The target is the transcriptional repressor PagR from the Bacillus cereus group.

Target sequence: MIIITNPKIECMDFEENSELLKIMGHPMRLKIIYELHKHKMLNGMQITNILNLPQSTVSQHICKMKGKILKGNRKGLEIYYSISNPKVEKIITLLIPNK

Starting antibody Fv, with heavy (HC) and light (LC) chains each numbered sequentially: VH: QVQLVQSGAEVKKPGSSVKVSCKASGYTFTDYFISWVRQAPGQGLEWMGRINTYYGSSNYAQKFQGRVTITADKSTSTAYMELSSLRSEDTAVYYCARSGKHPPKTTALDYWGQGTTVTVSS VL: QSVLTQPPSASGTPGQRVTISCSGSSSDFGRYPVNWYQQLPGTAPKLLIYDNNKRPRGVPDRFSGSKSGTSASLAISGLQSEDEADYYCAAGLNKPLTLVFGGGIKLTVL

Predicted complex (target, then binder):
């Protein structure tokens, strides 16, 4: 049997991309992603303040996005988040163009 | 020039509502928060709440939760504050003021409206 | 919760340096920038200092701010009669964000 060029990779691409879109597919998470795209790096308190939303709500959504969409970097006593996935940057720019 | 121009003075009876407007010009309206701050005669400044003009989300001081509604109309670059169930204690000058959305300026009220006097009397 | 405390009044003579204080009661005071506002009689407040010690354009450099621990200060050097006004400190509190003003301090120029 000839292995078709990367059939496993094609299947993983669809599954991974589907999971990525599923995680992004919440209005709150899109807003968080958009603000991180604009400001490059924000801590949880800054995100909470910009969005005018409860801190616990923002924290729960950040938690769901860590690893696949966001990364955390500790600076002093705070954790700063940034977008870690280049596909996410392209998607948010398509959905919500700057300006 | 950045301007925040508020609607005129209001005289209201107890139990009624008042809605004050704040029209912004000279900048991109959706780039800044709009806060509302009041000052009773002879008293200090009291923050009531603010709106993120891009998302339309509002956040209120606990004292006013349930009585105040802050909204914005992007098409007219105008913010509104409505206070319901008015009492004599609500007699004050009501200001709108803006702040930037880039930390650390998110709490710095850099331009203020001229103020709107609301008098609540029977 | 946290209340910003200011003395009710202060005074100075022209040319002197005056320091106006502001105290917060919690560690939250140290997490948010302190801003200062001047209110001349019969006018809207004006931003004098933001982010503890920064001056907006148009504010003379004789106005300066500082913050240490739970205390913040506004200093006015070269005091002038036009500096007679009410001065407010302000800061944010968390969960949700709430802006808080101090009670205000009336500065009299003698």
């Amino acid at each position: 049997m000839i292995i078709i060029t990367n059939p496993k990779i094609e299947c993983m691409d669809f599954e991974e991309n589907s999971e990525l879109l599923k995680i992004m597919g919440h209005p709150m998470r899109l807003k968080i992603i958009y603000e991180l795209h604009k400001h490059k790096m924000l801590n949880g308190m800054q995100i909470t303040n910009i969005l005018n939303l409860p801190q616990s709500t923002v924290s729960q959504h950040i938690c769901k996005m860590k690893g696949k969409i966001l990364k955390g970097n500790r600076k002093g006593l705070e954790i700063y988040y940034s977008i870690s996935n280049p596909k996410v940057e392209k998607i948010i720019t398509l959905l919500i163009p700057n300006k | 020039q950045v301007q925040l121009v508020q609607s005129g003075a209001e005289v209201k009876k107890p139990g009624s509502s008042v809605k004050v407007s704040c029209k912004a010009s000279g900048y991109t309206f959706t780039d800044y928060f709009i806060s509302w701050v009041r000052q009773a005669p002879g008293q200090g400044l009291e923050w009531m709440g603010r709106i993120n003009t891009y998302y339309g989300s509002s956040n209120y001081a606990q004292k006013f939760q349930g009585r105040v509604t802050i909204t914005a109309d992007k098409s007219t670059s105008t913010a509104y504050m409505e206070l319901s169930s008015l009492r004599s204690e609500d007699t004050a000058v009501y200001y709108c003021a803006r702040s930037g959305k880039h930390p650390p300026k998110t709490t710095a009220l850099d331009y203020w409206g001229q103020g709107t006097t609301v008098t609540v009397s029977s | 919760q946290s209340v910003l405390t200011q003395p009710p009044s202060a005074s100075g003579t022209p040319g002197q340096r005056v320091t106006i204080s502001c105290s917060g009661s919690s560690s939250d005071f140290g997490r948010y920038p302190v801003n200062w506002y001047q209110q001349l009689p019969g006018t809207a407040p004006k931003l004098l200092i933001y982010d503890n010690n920064k001056r907006p354009r148009g504010v003379p450099d004789r106005f300066s701010g500082s913050k240490s621990g739970t205390s913040a200060s506004l200093a006015i050097s070269g005091l002038q009669s036009e500096d007679e006004a009410d001065y407010y400190c302000a800061a944010g509190l968390n969960k949700p964000l709430t802006l808080v003003f101090g009670g205000g301090i009336k500065l009299t120029v003698l």

All structures were modeled rather than measured, so every effect on binding is a prediction.

## Trial 1: HC N52R

With HC N52R in CDR-H2, the target was predicted to be held far more weakly than by the starting design. The asparagine had hydrogen-bonded to the backbone of target I50, whereas the arginine variant could not be placed reliably. Arginine was probably too long for such a close approach to the main chain.

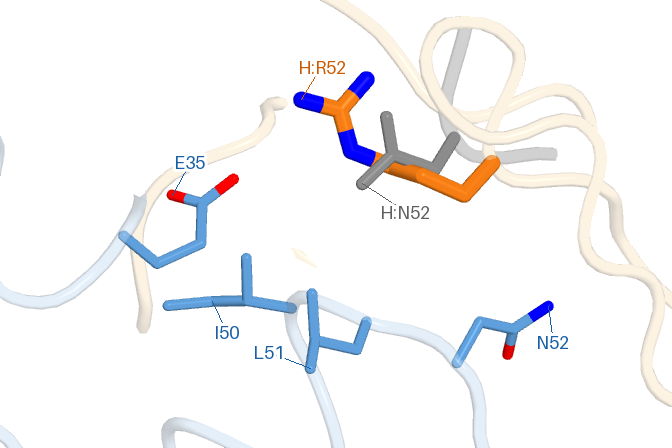
HC N52R, with the old side chain in gray, the new one in orange, and target E35, I50, L51 and N52 in blue. Each close-up shows one of several predicted models, with close polar atoms joined by dashes; only those that persist from model to model count as bonds in the text.

## Trial 2: HC I51F

Modeling suggested that, upon HC I51F, the binder lost much of its affinity. This CDR-H2 isoleucine only grazed target N52, so direct contact did not explain why the variant lacked a dependable binding mode. The larger ring may have disturbed the loop from within.

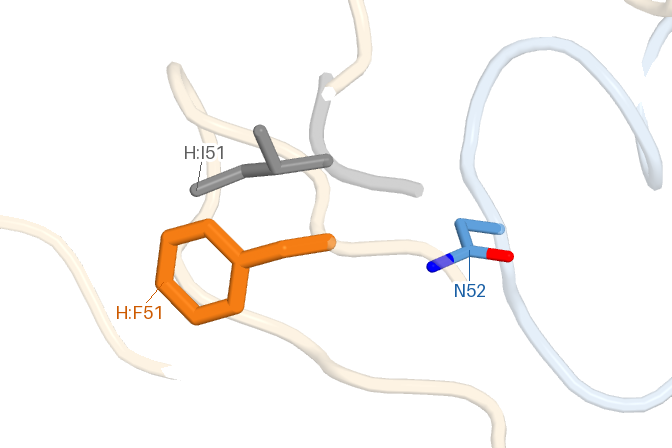
HC I51F beside target N52.

## Trial 3: HC Y54V

Bearing HC Y54V, also in CDR-H2, the binder was predicted to bind far less strongly. The tyrosine had rested against target Y34, and with valine no trustworthy complex emerged. A short, branched side chain presumably could not replace that aromatic packing. The starting design remained the running best.

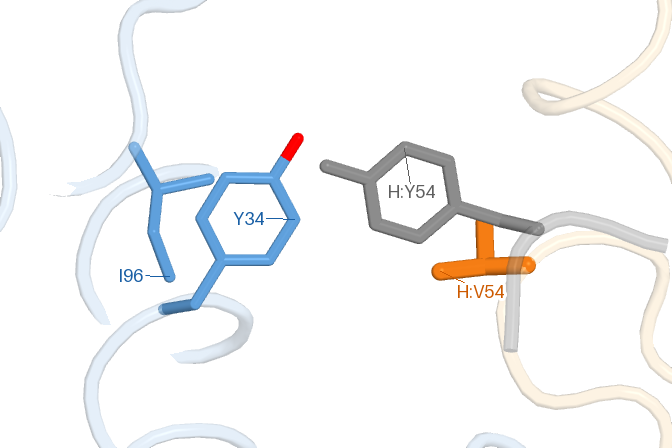
HC Y54V with target Y34 and I96.

## Trial 4: HC H102P

For the binder carrying HC H102P in CDR-H3, the computed association was favored over the running best, and the substitution was kept. Histidine had packed against and hydrogen-bonded to target H39, while proline made no persistent contact in this model.

The gains lay elsewhere. HC P103 reached target I50, HC S57 met target L53, and HC R50 added a backbone hydrogen bond with target N52, although HC N59 left that residue. Proline may have stiffened the loop in a shape that seated the heavy chain better.

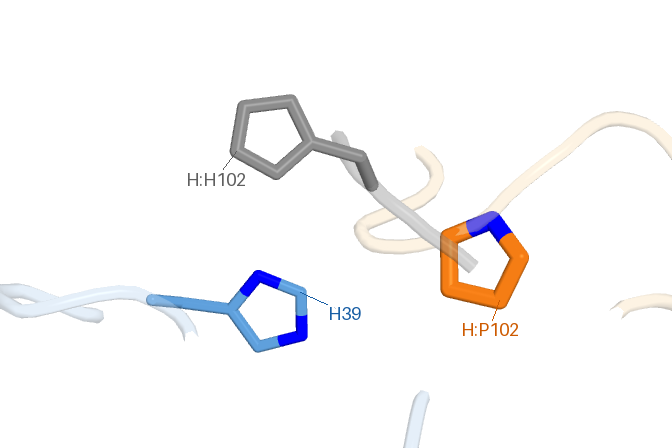
HC H102P beside target H39.

## Trial 5: LC L97G

With LC L97G in CDR-L3, affinity was expected to hold about steady, and the substitution was not kept. Leucine's packing against target N49 gave way to a backbone hydrogen bond with the same residue, and LC P96 picked up target M45. These gains plausibly offset the missing side chain.

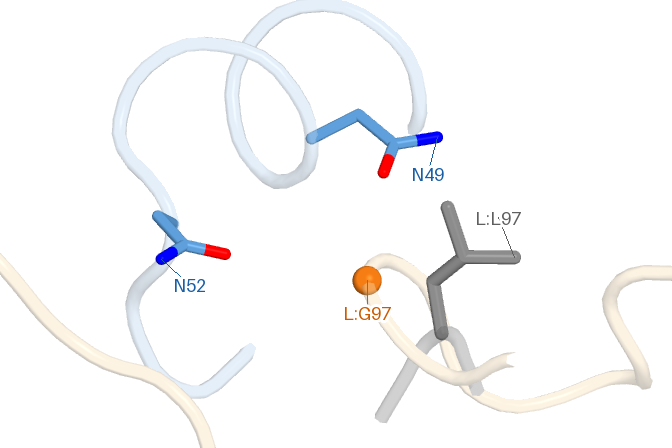
LC L97G with target N49 and N52.

## Trial 6: HC Y55Q

The binder carrying HC Y55Q fell far short of the running best in predicted binding. This CDR-H2 tyrosine had lain against target K31, E35 and L51 and hydrogen-bonded to E35. The variant's placement was uncertain, but glutamine, although able to hydrogen-bond, likely lacked the broad face needed to span those residues.

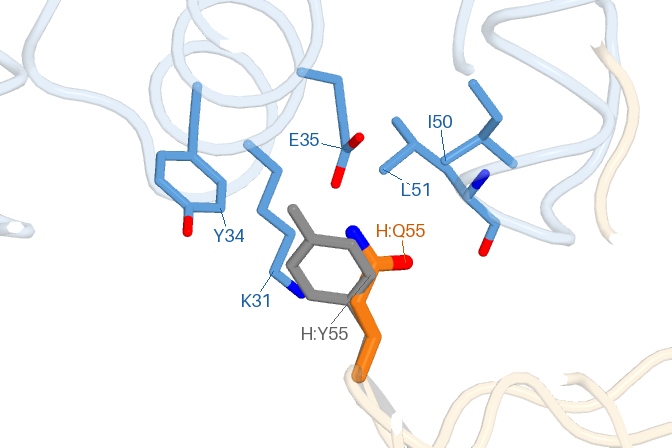
HC Y55Q, laid onto the earlier design's pose, with target K31, Y34, E35, I50 and L51.

## Trial 7: HC F33L

With HC F33L in CDR-H1, the target was predicted to be held more tightly, and this became the running best. Phenylalanine had contacted target I50, whereas leucine settled against target N52. HC R50 gained a hydrogen bond to target N49, HC T107 packed against that same residue, and LC L97 reached target T48, while HC P103 lost target I50. The smaller hydrophobic side chain may have let neighboring loops close in.

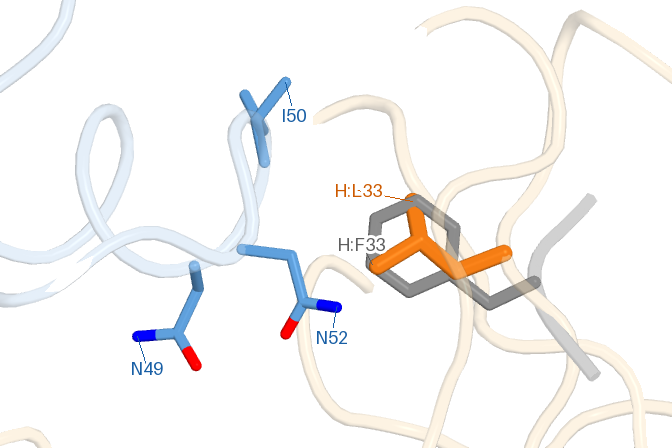
HC F33L with target N49, I50 and N52.

## Trial 8: LC Y32A

Modeling suggested that, upon LC Y32A in CDR-L1, the binder gained affinity, so the substitution was carried forward. Tyrosine had leaned on target M45, which alanine scarcely reached. HC T106 gained packing with target N49, and LC K95 lost target Q55. These contacts did not clearly explain the improvement, though removing the ring may have relieved crowding.

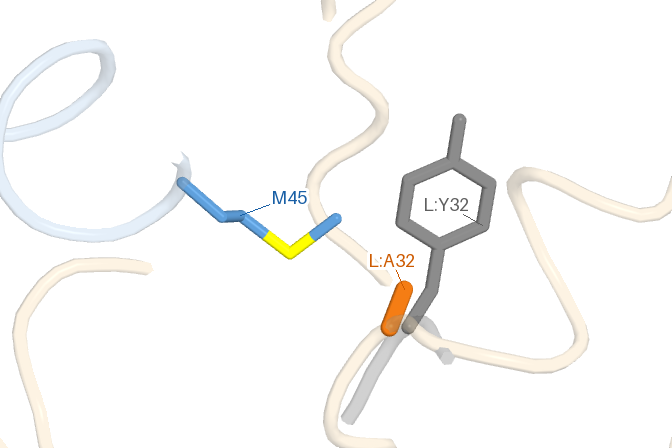
LC Y32A beside target M45.

## Trial 9: LC D28I

Bearing LC D28I, the binder was predicted to bind with roughly unchanged strength, and the running best stood. The CDR-L1 aspartate only brushed target M45, and isoleucine found no lasting partner. HC P103 gained target Q46 as LC L97 lost target L53. The position seemed too peripheral for its charge to matter much.

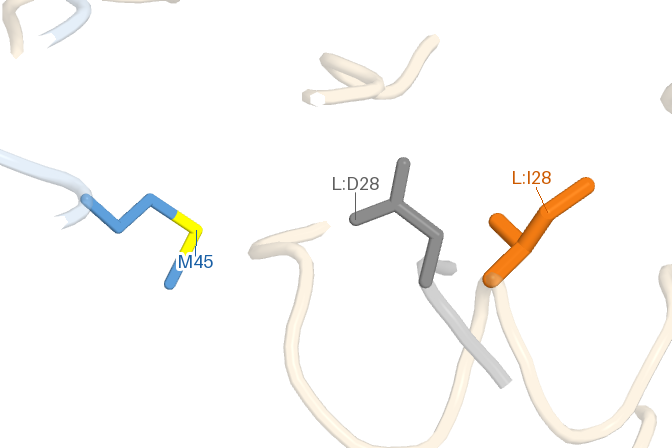
LC D28I near target M45.

## Trial 10: HC T106W

For the binder carrying HC T106W in CDR-H3, the computed association was strongly disfavored relative to the running best. Threonine had fitted against target N49 and I50. Tryptophan spread over target M45, Q46 and N49 but gave up I50, and HC T107 lost target N49. Despite a new backbone hydrogen bond between HC P102 and target H39, the bulky indole probably spoiled the loop's fit, and threonine stayed.

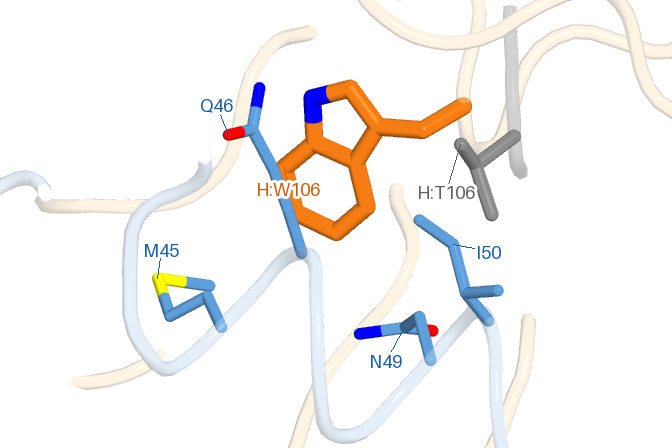
HC T106W with target M45, Q46, N49 and I50.

## Trial 11: LC N94G

With LC N94G in CDR-L3, affinity was expected to fall sharply, and the substitution was dropped. Asparagine had packed against target M45 and T48 and hydrogen-bonded to target N49, and glycine retained none of this. Target N49 also lost a hydrogen bond from HC R50 and packing from HC T106, while HC P102 left target H39. New contacts elsewhere with target Q46 and Q55 apparently could not compensate.

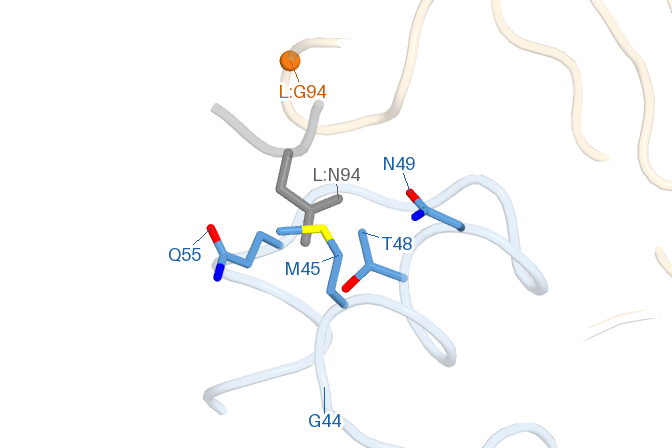
LC N94G with target G44, M45, T48, N49 and Q55.

## Trial 12: LC N94L

The binder carrying LC N94L outperformed the running best in predicted binding and replaced it. Leucine gave up the hydrogen bond to target N49 but kept M45 and T48 and extended to Q55. LC P33 also met target M45, and HC P103 gained target H39 and Q46, while HC P102 lost target H39 and LC L97 lost target N49. Taken with the glycine result, this suggested that filling the space mattered more than the hydrogen bond.

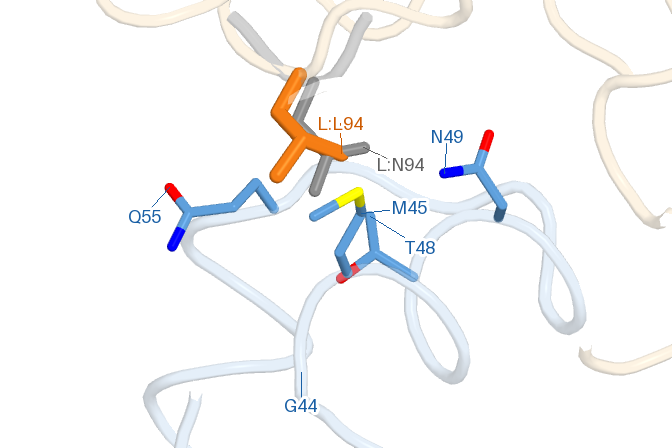
LC N94L with target G44, M45, T48, N49 and Q55.

## Trial 13: HC T53P

With HC T53P in CDR-H2, the target was predicted to be held about equally tightly, and the running best was unchanged. Neither residue engaged the target consistently, although HC P102 regained target H39. The loop apparently tolerated proline's constrained backbone here without profiting from it.

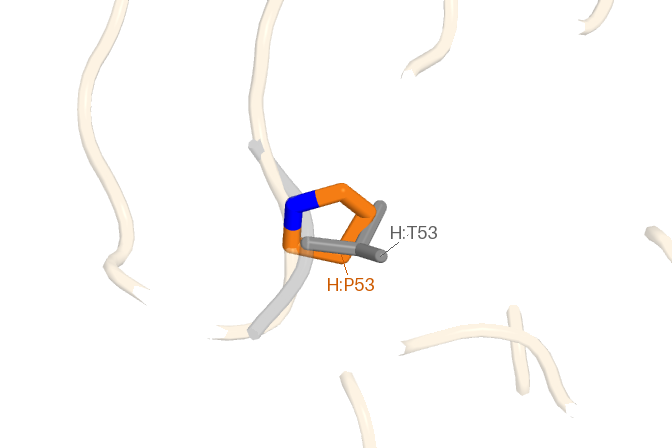
HC T53P, with no target residue near enough to be drawn.

## Trial 14: HC S57G

Modeling suggested that, upon HC S57G in CDR-H2, the binder lost a great deal of affinity, so serine was retained. Glycine preserved the backbone hydrogen bond with target N52 but lost serine's bond to the target L51 backbone and its packing against L53. HC R50 also stopped packing against target N52, while HC L33 gained target I50. The hydroxyl likely pinned the two loops together, and glycine's flexibility may have added to the cost.

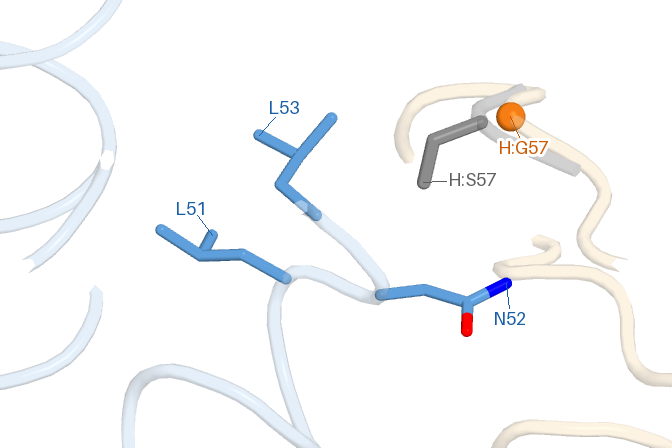
HC S57G with target L51, N52 and L53.

## Trial 15: LC L94K

Bearing LC L94K, the binder was predicted to bind far less strongly than the running best. Lysine still reached target M45 and Q55 but missed T48, and LC P33 came away from target M45. Asparagine and leucine had both contacted T48, unlike glycine and lysine, which pointed to a need for a compact side chain branched at its tip. Placing a charge beside methionine may also have been costly.

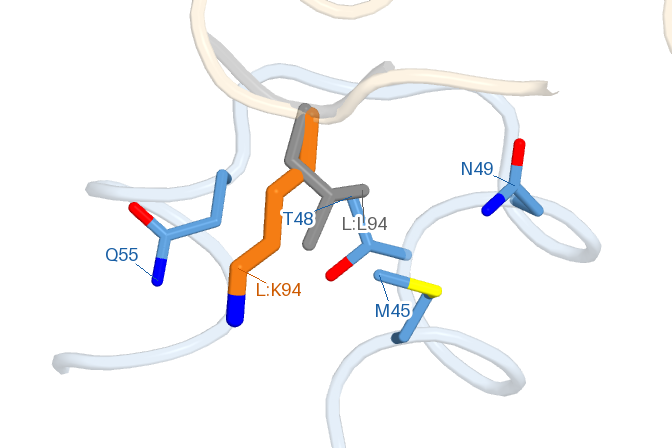
LC L94K with target M45, T48, N49 and Q55.

## The overall best design

The best design came from trial 12 and combined HC F33L/H102P with LC Y32A/N94L. It was predicted to bind far better than the start.

Final sequence: VH: QVQLVQSGAEVKKPGSSVKVSCKASGYTFTDYLISWVRQAPGQGLEWMGRINTYYGSSNYAQKFQGRVTITADKSTSTAYMELSSLRSEDTAVYYCARSGKPPPKTTALDYWGQGTTVTVSS VL: QSVLTQPPSASGTPGQRVTISCSGSSSDFGRAPVNWYQQLPGTAPKLLIYDNNKRPRGVPDRFSGSKSGTSASLAISGLQSEDEADYYCAAGLLKPLTLVFGGGIKLTVL

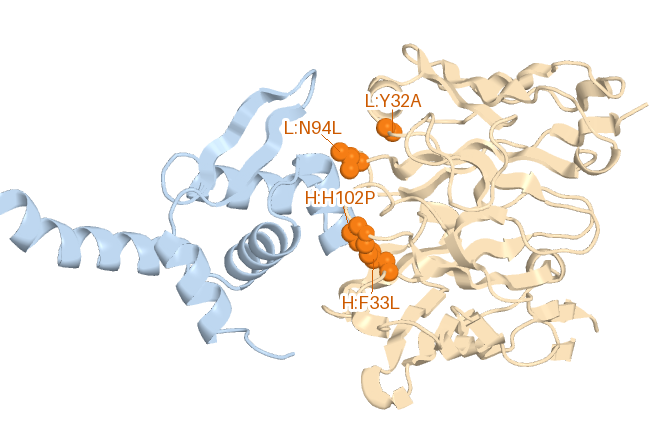
The final complex, with the target in pale blue, the binder in pale orange, and the side chains that differ from the start as orange spheres.

## What the target wants from a binder

The predictions favored a close fit along target M45 through Q55, anchored by CDR-H2. Short polar side chains at HC N52 and S57 bonded to the target backbone, while aromatic rings at HC Y54 and Y55 covered the helix bearing target K31, Y34 and E35. HC R50 hydrogen-bonded to target N49 and N52, and salt bridges joined HC D31 to target K38 and LC R31 to target E78, though none of these binder positions was varied.

Around that anchor, the models preferred leucine at HC 33 and LC 94, proline at HC 102, and a small residue at LC 32. They disfavored added bulk at HC 51, 52 and 106, loss of the rings at HC 54 and 55, glycine at HC 57 or LC 94, and lysine at LC 94.